Target, a mobile element protein from Candidatus Enterovibrio escacola: MTNILNWPDYNVSQVHESEYDYQVYAELKCPPSFCIHCYTSDLVGFGKRTEILMDIPMHGKRVGIHLNRKRFKCQSCNKTFYELVSRKDEKRRMTKRLIEYIERES

Starting antibody Fv: VH: QVQLVETGGGLVQPGGSLRLSCEASEISFSDYPMTWVRQAPGKGLEWVSLINFLLKSELSDSLKGRFTVSRDNSKNTMNLEMNSLRAGDTAVYYCARLPPGEELKIDVWGQGTTVTVSS VL: AIQLTQSPSSLSASVGDRVTITCQATHDTGLGANWYQQKPGKAPKLLIYDSSTLHTGVPSRFSGSGFGTTFTFTISSLQPEDIATYFCHQIYSPEQIFGPGTKVEIK

The two are predicted to dock like this:
Amino acid sequence: MTNILNWPDYNVSQVHESEYDYQVYAELKCPPSFCIHCYTSDLVGFGKRTEILMDIPMHGKRVGIHLNRKRFKCQSCNKTFYELVSRKDEKRRMTKRLIEYIERES
Amino acid sequence: QVQLVETGGGLVQPGGSLRLSCEASEISFSDYPMTWVRQAPGKGLEWVSLINFLLKSELSDSLKGRFTVSRDNSKNTMNLEMNSLRAGDTAVYYCARLPPGEELKIDVWGQGTTVTVSS
Amino acid sequence: AIQLTQSPSSLSASVGDRVTITCQATHDTGLGANWYQQKPGKAPKLLIYDSSTLHTGVPSRFSGSGFGTTFTFTISSLQPEDIATYFCHQIYSPEQIFGPGTKVEIK
């Protein structure tokens, strides 16, 4: 399933193709298991969130990525956080490669 | 003003011991993870240890059993106890601060203290 | 565990040249990369964090980009004071993972 995204460190669980788009469902294989605040490994799952990102079109169709981001709670410092996604622009709900593609075409 | 100052470096024979200290001034210390990073002459940066504000600490695997890290938040200090020193431990030792949160960076470095291990 | 590589290991360029350094991680953990400048005999100094965010007080000729496993660092117009070794960095707790460095010199 990694061939449509070329994201080898993400699991793609589903790909739905329609006449106009691909909808891709993915999550990170092996996220870091440390608290970003206090740097301990004392984490528990604390929910998750699905985010929809736009990506570079493929075969003339739009690509939407349904990214499953895990949330963690640190049992040492009691803060929560979502796993980080360096491939995502936090402001525009787009992958960074889509933003680079748009900027190159302007 | 210097924000992080390392002291305690010097010349030591193989098998010897040294205690390095890092003192923070004019910056926040007690809410921050702190780290030691070393650099052998002509080489890159190598992580040594980390100690967080909850006093939980970790050492690089190759240094466990020989080095110990500790901190005293009331004095704004962090220490590195180095035992059974070897020629391969010769380096400049930097203390450094990591702000908590998503930035995941080292924002302040000391100027370093030099440890030389030779017979 | 994550390892970082850098290319090139060294380069020489003229004042005013555009310089690009690449950092490669062995796998994507969702993290960005940071870039540090180290002048001879000095401590490292943070230039860029989270792949592309310029640290306060850093000249705008420095920039960074990248995501996933590939990150780039660019000096748009090399200046004489930019002679240094540049390191990429990721945190993979408890470890501070550094690339081997890229030495930049003036021709």
């Amino acid at each position: 399933m990694t061939n449509i995204l070329n994201w080898p460190d993400y699991n793609v669980s589903q790909v739905h193709e329609s006449e106009y788009d691909y909808q891709v469902y993915a999550e990170l294989k092996c996220p870091p298991s440390f608290c970003i605040h206090c740097y301990t490994s004392d984490l528990v799952g604390f929910g998750k969130r699905t985010e929809i990102l736009m990506d570079i079109p493929m075969h003339g169709k739009r690509v939407g990525i349904h990214l499953n981001r895990k949330r963690f709670k640190c049992q040492s410092c009691n803060k929560t956080f979502y796993e980080l996604v360096s491939r995502k622009d936090e402001k525009r709900r787009m992958t960074k490669r889509l933003i680079e593609y748009i900027e190159r075409e302007s | 003003q210097v924000q992080l100052v390392e002291t305690g470096g010097g010349l030591v024979q193989p098998g010897g011991s040294l205690r390095l200290s890092c003192e923070a001034s004019e910056i926040s210390f007690s809410d921050y993870p702190m780290t030691w990073v070393r650099q052998a002459p002509g080489k890159g940066l190598e992580w040594v240890s980390l100690i967080n504000f909850l006093l939980k600490s970790e050492l690089s695997d190759s240094l466990k059993g020989r080095f110990t890290v500790s901190r005293d938040n009331s004095k704004n200090t962090m220490n590195l106890e180095m035992n059974s020193l070897r020629a391969g431990d010769t380096a400049v030792y930097y203390c450094a601060r990591l702000p908590p949160g998503e930035e995941l960076k080292i924002d302040v470095w000391g100027q370093g203290t030099t440890v030389t291990v030779s017979s | 565990a994550i390892q970082l590589t850098q290319s090139p290991s060294s380069l020489s360029a003229s004042v005013g040249d555009r310089v690009t350094i690449t950092c490669q991680a062995t796998h994507d953990t969702g993290l960005g990369a940071n870039w540090y400048q180290q002048k001879p005999g000095k401590a490292p100094k943070l230039l860029i964090y989270d792949s592309s965010t310029l640290h306060t007080g850093v000249p705008s000729r420095f920039s960074g980009s990248g995501f996933g496993t590939t990150f780039t660092f660019t000096i748009s117009s090399l200046q004489p004071e930019d002679i240094a070794t540049y390191f990429c960095h990721q945190i993979y707790s408890p470890e501070q993972i550094f690339g081997p460095g890229t030495k930049v010199e003036i021709k």

The site has two main parts. The target loop from F34 to Y39 meets the heavy-chain CDRs and CDR-L3, while a patch comprising D9, L84 to R87 and K96 faces mostly the light chain. Binder residues carry H: or L: for the heavy or light chain, and target residues have no prefix. Numbering runs sequentially along each chain.

Every structure and every effect on binding described here is computed, not measured. Each step makes two swaps in the reference, the best design so far.

## Step 1: H:G101V and L:D28H

H:G101 in CDR-H3 shares a backbone hydrogen bond with I36, while L:D28 in CDR-L1 contacts D9 and forms a salt bridge with R87. With valine and histidine, predicted binding is essentially unchanged, and the reference stays. H:V101 only grazes I36, but L:H28 rests against P8 and D9 and H:N52 gains packing with C38, perhaps offsetting the lost polar bonds.

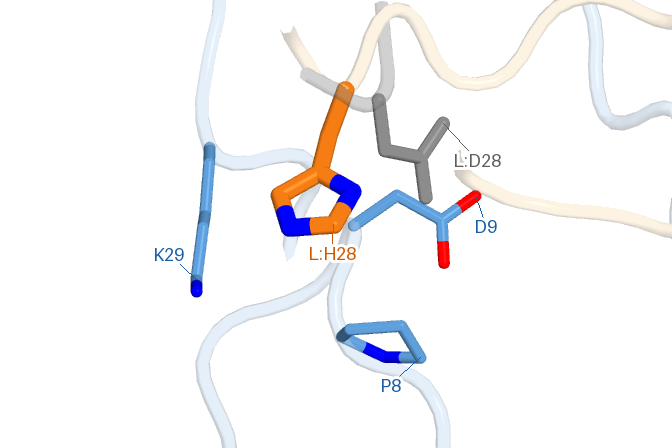
L:D28H beside P8, D9 and K29, with the old binder laid onto the new pose, the old side chain gray, the new one orange and target residues blue. The close-ups each come from a single predicted structure, whose polar contacts are dashed; only those that persist from model to model count as bonds in the text.

## Step 2: H:F53V and L:L31E

H:F53 in CDR-H2 lies against C38, and L:L31 in CDR-L1 against L84. The variant scores far below the reference and is dropped. It has no reliable pose, but a carboxylate is plausibly a poor neighbour for hydrophobic L84, and valine may fall short of C38.

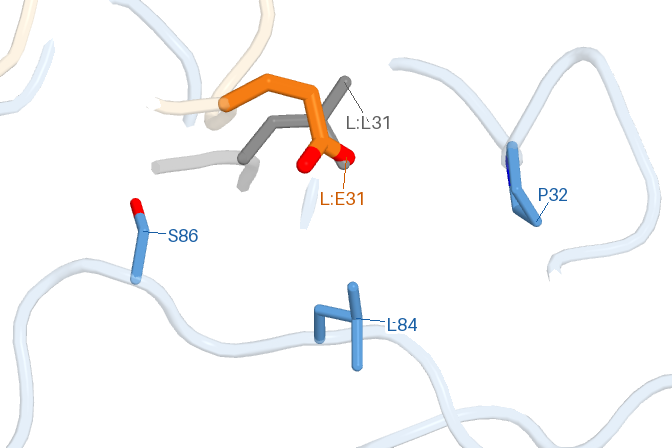
L:L31E with P32, L84 and S86.

## Step 3: H:F53Y and H:L98I

These swaps alter the ring touching C38 and the CDR-H3 leucine touching Y39. Predicted binding stays about level, and neither is kept. Both new residues hold the same partners, as might be expected when one remains aromatic and the other aliphatic.

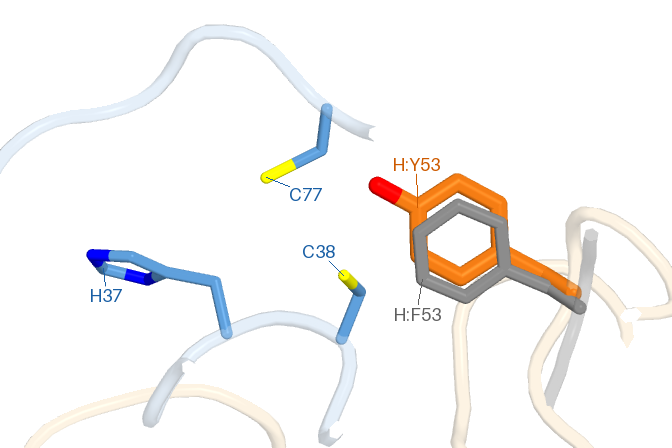
H:F53Y near H37, C38 and C77.

## Step 4: H:L98K and H:E102D

In CDR-H3, H:L98 contacts Y39 and H:E102 lies along I36 and L84. Predicted binding is much weaker, so the reference stands. No dependable complex emerges. Lysine may bury a charge beside Y39, while aspartate offers less carbon chain for packing than glutamate.

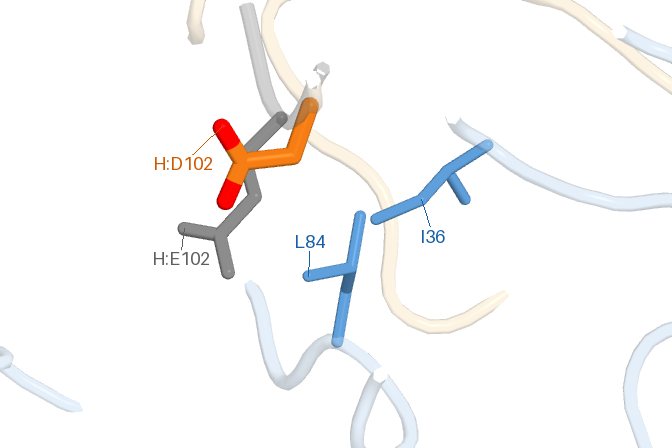
H:E102D beside I36 and L84.

## Step 5: L:G30Y and L:Y92E

L:G30 in CDR-L1 hydrogen-bonds to the backbone of V85 and S86, and L:Y92 in CDR-L3 just brushes F34. Predicted binding is improved, and this design becomes the reference.

L:Y30 trades the backbone bonds for packing against D9 and C30, whereas L:E92 has no lasting contact. Elsewhere, H:N52 settles against C38, H:F53 against C77 and L:D50 against S86, though L:L31 leaves L84. The ring's added surface is a likely benefit, but the two swaps are not separated.

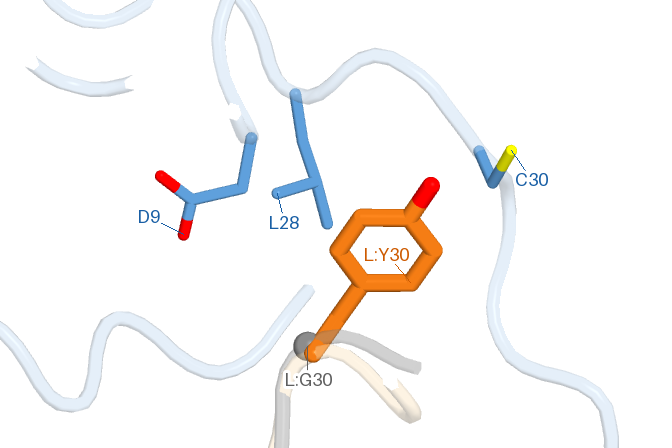
L:G30Y with target residues D9, L28 and C30, the old binder overlaid on the new pose.

## Step 6: H:N52V and L:I91F

H:N52 in CDR-H2 touches C38 and hydrogen-bonds to its backbone, while L:I91 in CDR-L3 sits against F34 and Y39. Predicted binding falls sharply, and the pair is discarded. The binder cannot be placed with confidence. Valine's side chain cannot supply that hydrogen bond, and phenylalanine may crowd the target's rings.

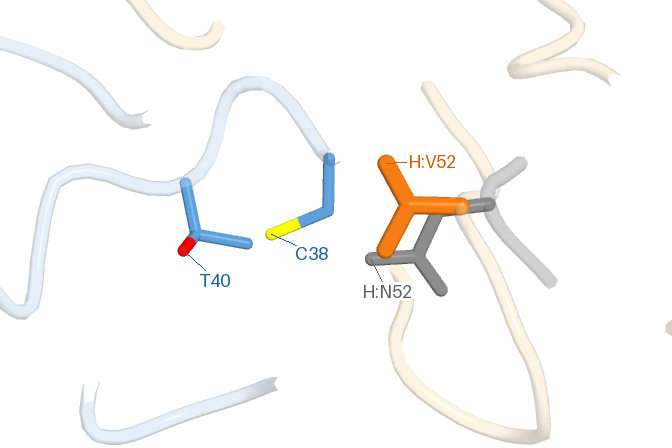
H:N52V next to C38 and T40.

## Step 7: H:P99V and H:L104E

Within CDR-H3, H:P99 has no regular target partner, whereas H:L104 covers F34, I36 and L84. The result scores far below the reference, which is retained. Without a trustworthy pose, the cause is uncertain. Glutamate would give up water to face a hydrophobic patch, and removing proline may loosen the loop.

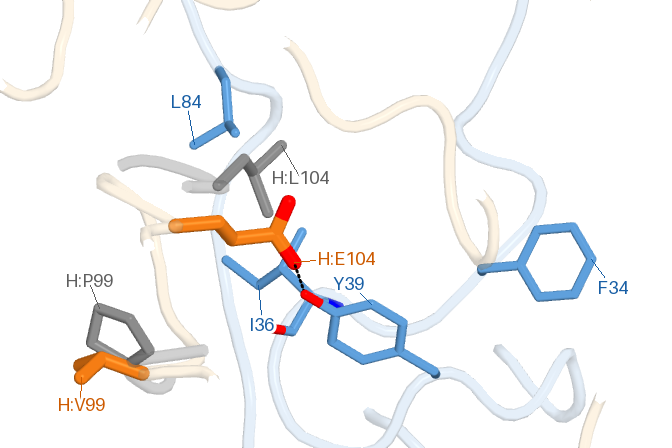
H:L104E and H:P99V with F34, I36, Y39 and L84.

## Step 8: H:L98Q and H:E102H

H:L98 rests on Y39, and H:E102 now on L84 alone. Predicted binding is reduced, so neither swap carries forward. H:Q98 keeps the Y39 contact and adds a hydrogen bond, H:L104 also reaches Y39, and H:H102 meets E90 instead of L84. The new bond may not repay the cost of burying an amide, or leaving L84 may matter more.

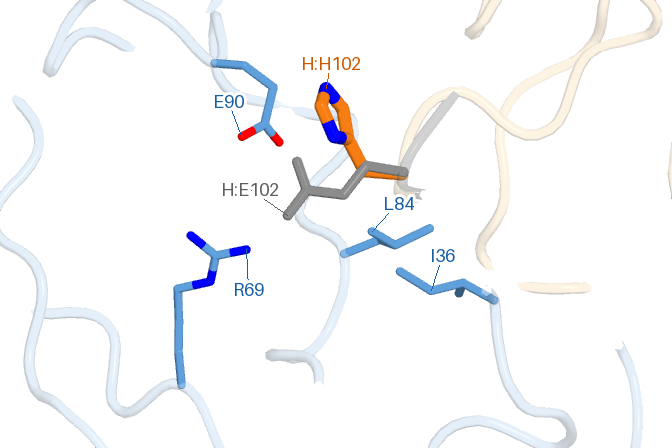
H:E102H among I36, R69, L84 and E90.

## Step 9: L:G32Y and L:S52R

L:G32 in CDR-L1 lightly touches S86, and L:S52 in CDR-L2 hydrogen-bonds to K96. Predicted binding is far weaker, leaving the reference in place. L:Y32 presses against S86, but L:R52 hardly reaches K96, and L:D50 loses both its S86 packing and its K96 salt bridge. The ring may displace L:D50, while arginine brings positive charge toward a lysine.

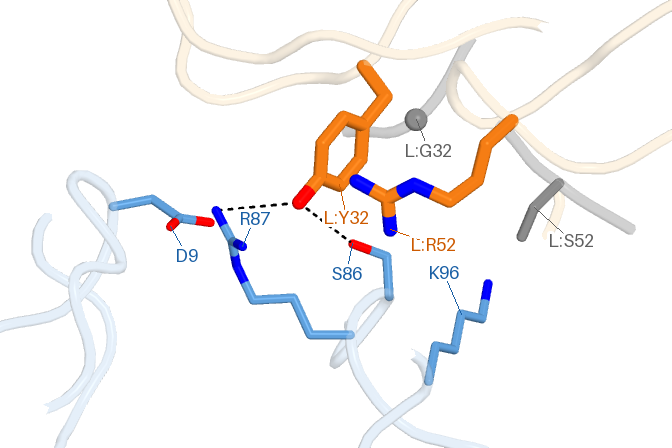
L:G32Y and L:S52R with D9, S86, R87 and K96.

## Step 10: H:F53Q and L:D28T

H:F53 now lies against H37, C38 and C77, and L:D28 only skims D9. The variant scores above the reference and replaces it.

H:Q53 still touches C38 and hydrogen-bonds to the H37 backbone. L:T28 makes no consistent contact, and L:L31 regains L84. The gain could come from the new bond, from removing a negative charge near D9, or from both.

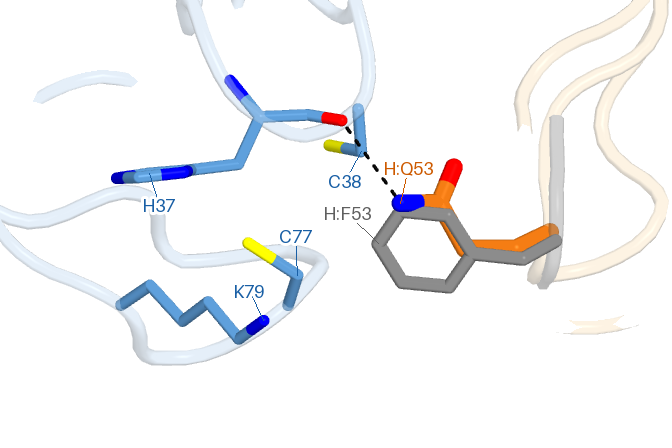
H:F53Q with H37, C38, C77 and K79.

## Step 11: L:G32L and L:S93F

L:G32 grazes S86, while L:S93 in CDR-L3 contacts F34 and Y39 and hydrogen-bonds to the Y39 backbone. Predicted binding is weaker, and the swaps are set aside. L:L32 meets S86, and L:F93 spreads across F34, Y39, T40 and S41. However, the serine's hydrogen bond disappears, as does that between L:D50 and S86, and H:N52 and L:L31 lose packing. The extra surface apparently fails to compensate.

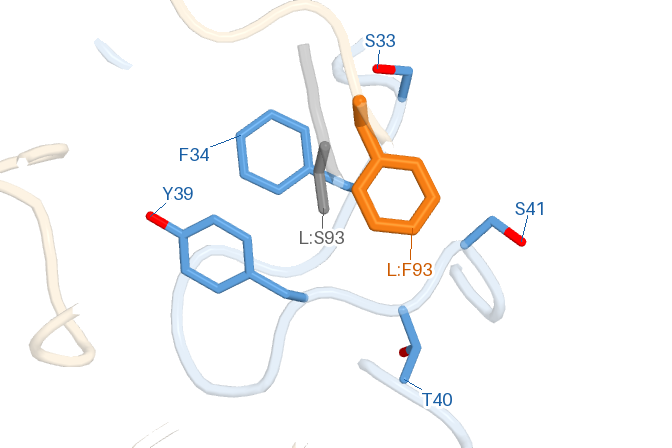
L:S93F alongside S33, F34, Y39, T40 and S41.

## Step 12: H:L54T and H:G101M

H:L54 in CDR-H2 leans on S76 and C77, and H:G101 has its backbone bond to I36. This design scores below the reference and is not kept. Both replacements make only faint contact with those partners, while H:P100 loses its H37 packing and L:S52 its bond to K96. Threonine may be too short to replace leucine here, though methionine could also disturb CDR-H3.

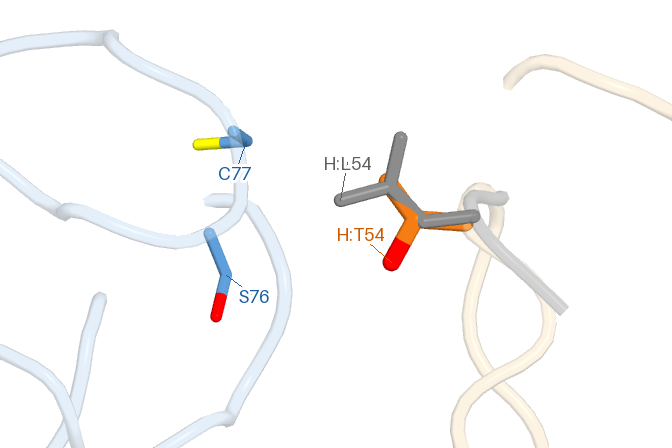
H:L54T beside S76 and C77.

## Step 13: H:G101T and L:I91P

The old glycine bonds to the I36 backbone, and the isoleucine contacts F34 and Y39. Predicted binding is stronger, making this the new reference.

H:T101 scarcely touches I36, and L:P91 scarcely touches F34, so their own contacts do not explain the gain. Elsewhere, the H:P100 backbone gains a hydrogen bond to H37 and L:T28 settles on P8 and D9, although L:Y30, L:S52 and L:S93 give up contacts with C30, K96 and F34, respectively. Both swaps restrict backbone freedom and may favor useful loop shapes.

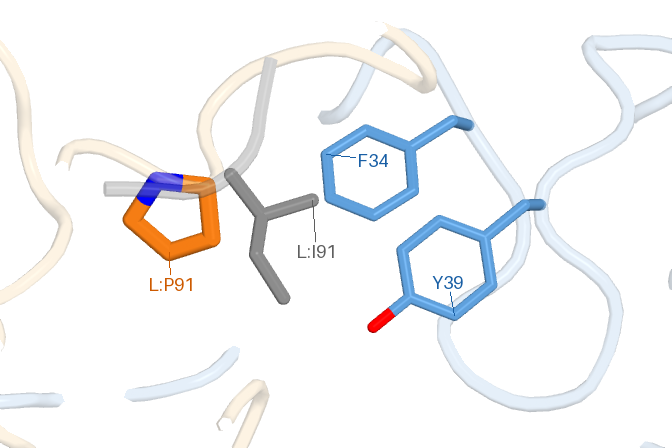
L:I91P with F34 and Y39.

## Step 14: H:Q53F and L:T28D

H:Q53 bonds to the H37 backbone and touches C38, and L:T28 lies against P8 and D9. Restoring the starting residues greatly reduces predicted binding, so the reference holds. H:F53 contacts C38 and C77 without the hydrogen bond, L:D28 puts its charge close to D9, and L:G32 and L:D50 lose their bonds to S86. Repulsion and lost hydrogen bonds are likely causes, consistent with step 10.

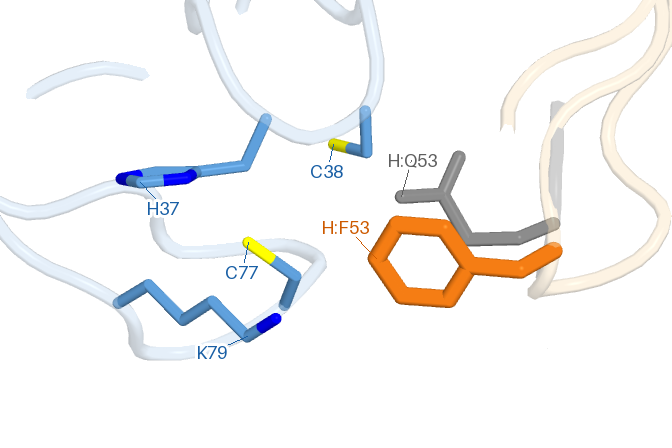
H:Q53F near H37, C38, C77 and K79.

## Step 15: H:L104Y and L:G32N

H:L104 sits against F34, I36 and L84, and the L:G32 backbone hydrogen-bonds to S86. The pair scores far below the reference and is dropped. No convincing pose is available, but either larger side chain could overfill a close-fitting spot.

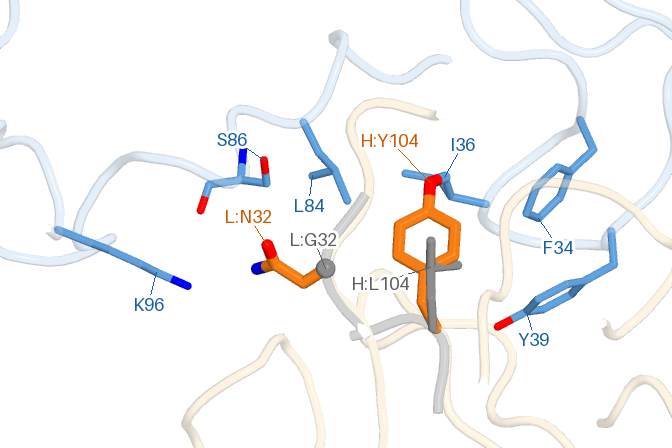
H:L104Y and L:G32N with F34, I36, Y39, L84, S86 and K96.

## The resulting design

The best design comes from step 13, and its predicted binding is far stronger than that of the start, with a confidently modelled interface. It carries H:F53Q, H:G101T, L:D28T, L:G30Y, L:I91P and L:Y92E.

Final sequence: VH: QVQLVETGGGLVQPGGSLRLSCEASEISFSDYPMTWVRQAPGKGLEWVSLINQLLKSELSDSLKGRFTVSRDNSKNTMNLEMNSLRAGDTAVYYCARLPPTEELKIDVWGQGTTVTVSS VL: AIQLTQSPSSLSASVGDRVTITCQATHTTYLGANWYQQKPGKAPKLLIYDSSTLHTGVPSRFSGSGFGTTFTFTISSLQPEDIATYFCHQPESPEQIFGPGTKVEIK

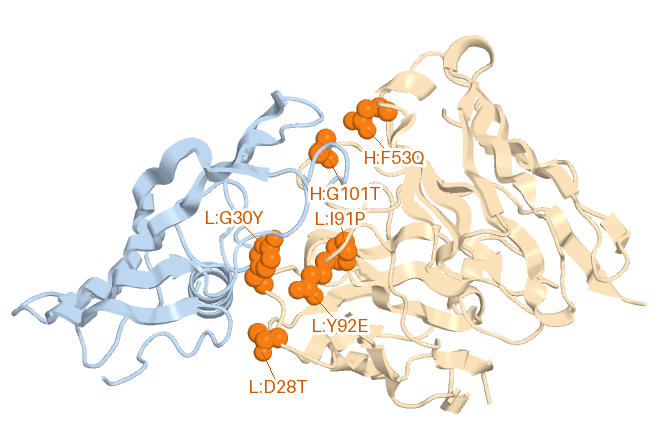
The whole final complex, with the target pale blue, the binder pale orange and side chains that differ from the start as orange spheres.

## What this target wants

Because swaps come in pairs, preferences at single positions are inferences. The predictions favor medium-sized aliphatic side chains on the hydrophobic surface: H:L104 against F34, I36 and L84, L:L31 against F34 and L84, and leucine or isoleucine at H:98 against Y39. H:P33 and H:L50 also contact Y39, H:E102 lies on L84, and H:L54 covers S76 and C77.

Around this core, they favor amides at H:52 and H:53, which bond to the backbone of C38 and H37. On the light-chain side, they favor neutral L:T28 and aromatic L:Y30 near D9, with L:G32 and L:D50 bonding to S86, L:D50 pairing with K96, and framework L:F67 covering S86, R87 and K96. H:T101 and L:P91 are favored together despite little direct contact.

The predictions argue against adding charge at H:98, H:104 or L:31, or placing like charges near D9 or K96. They also disfavor enlarging L:G32, and gaining bulk at the expense of hydrogen bonds to the target's backbone.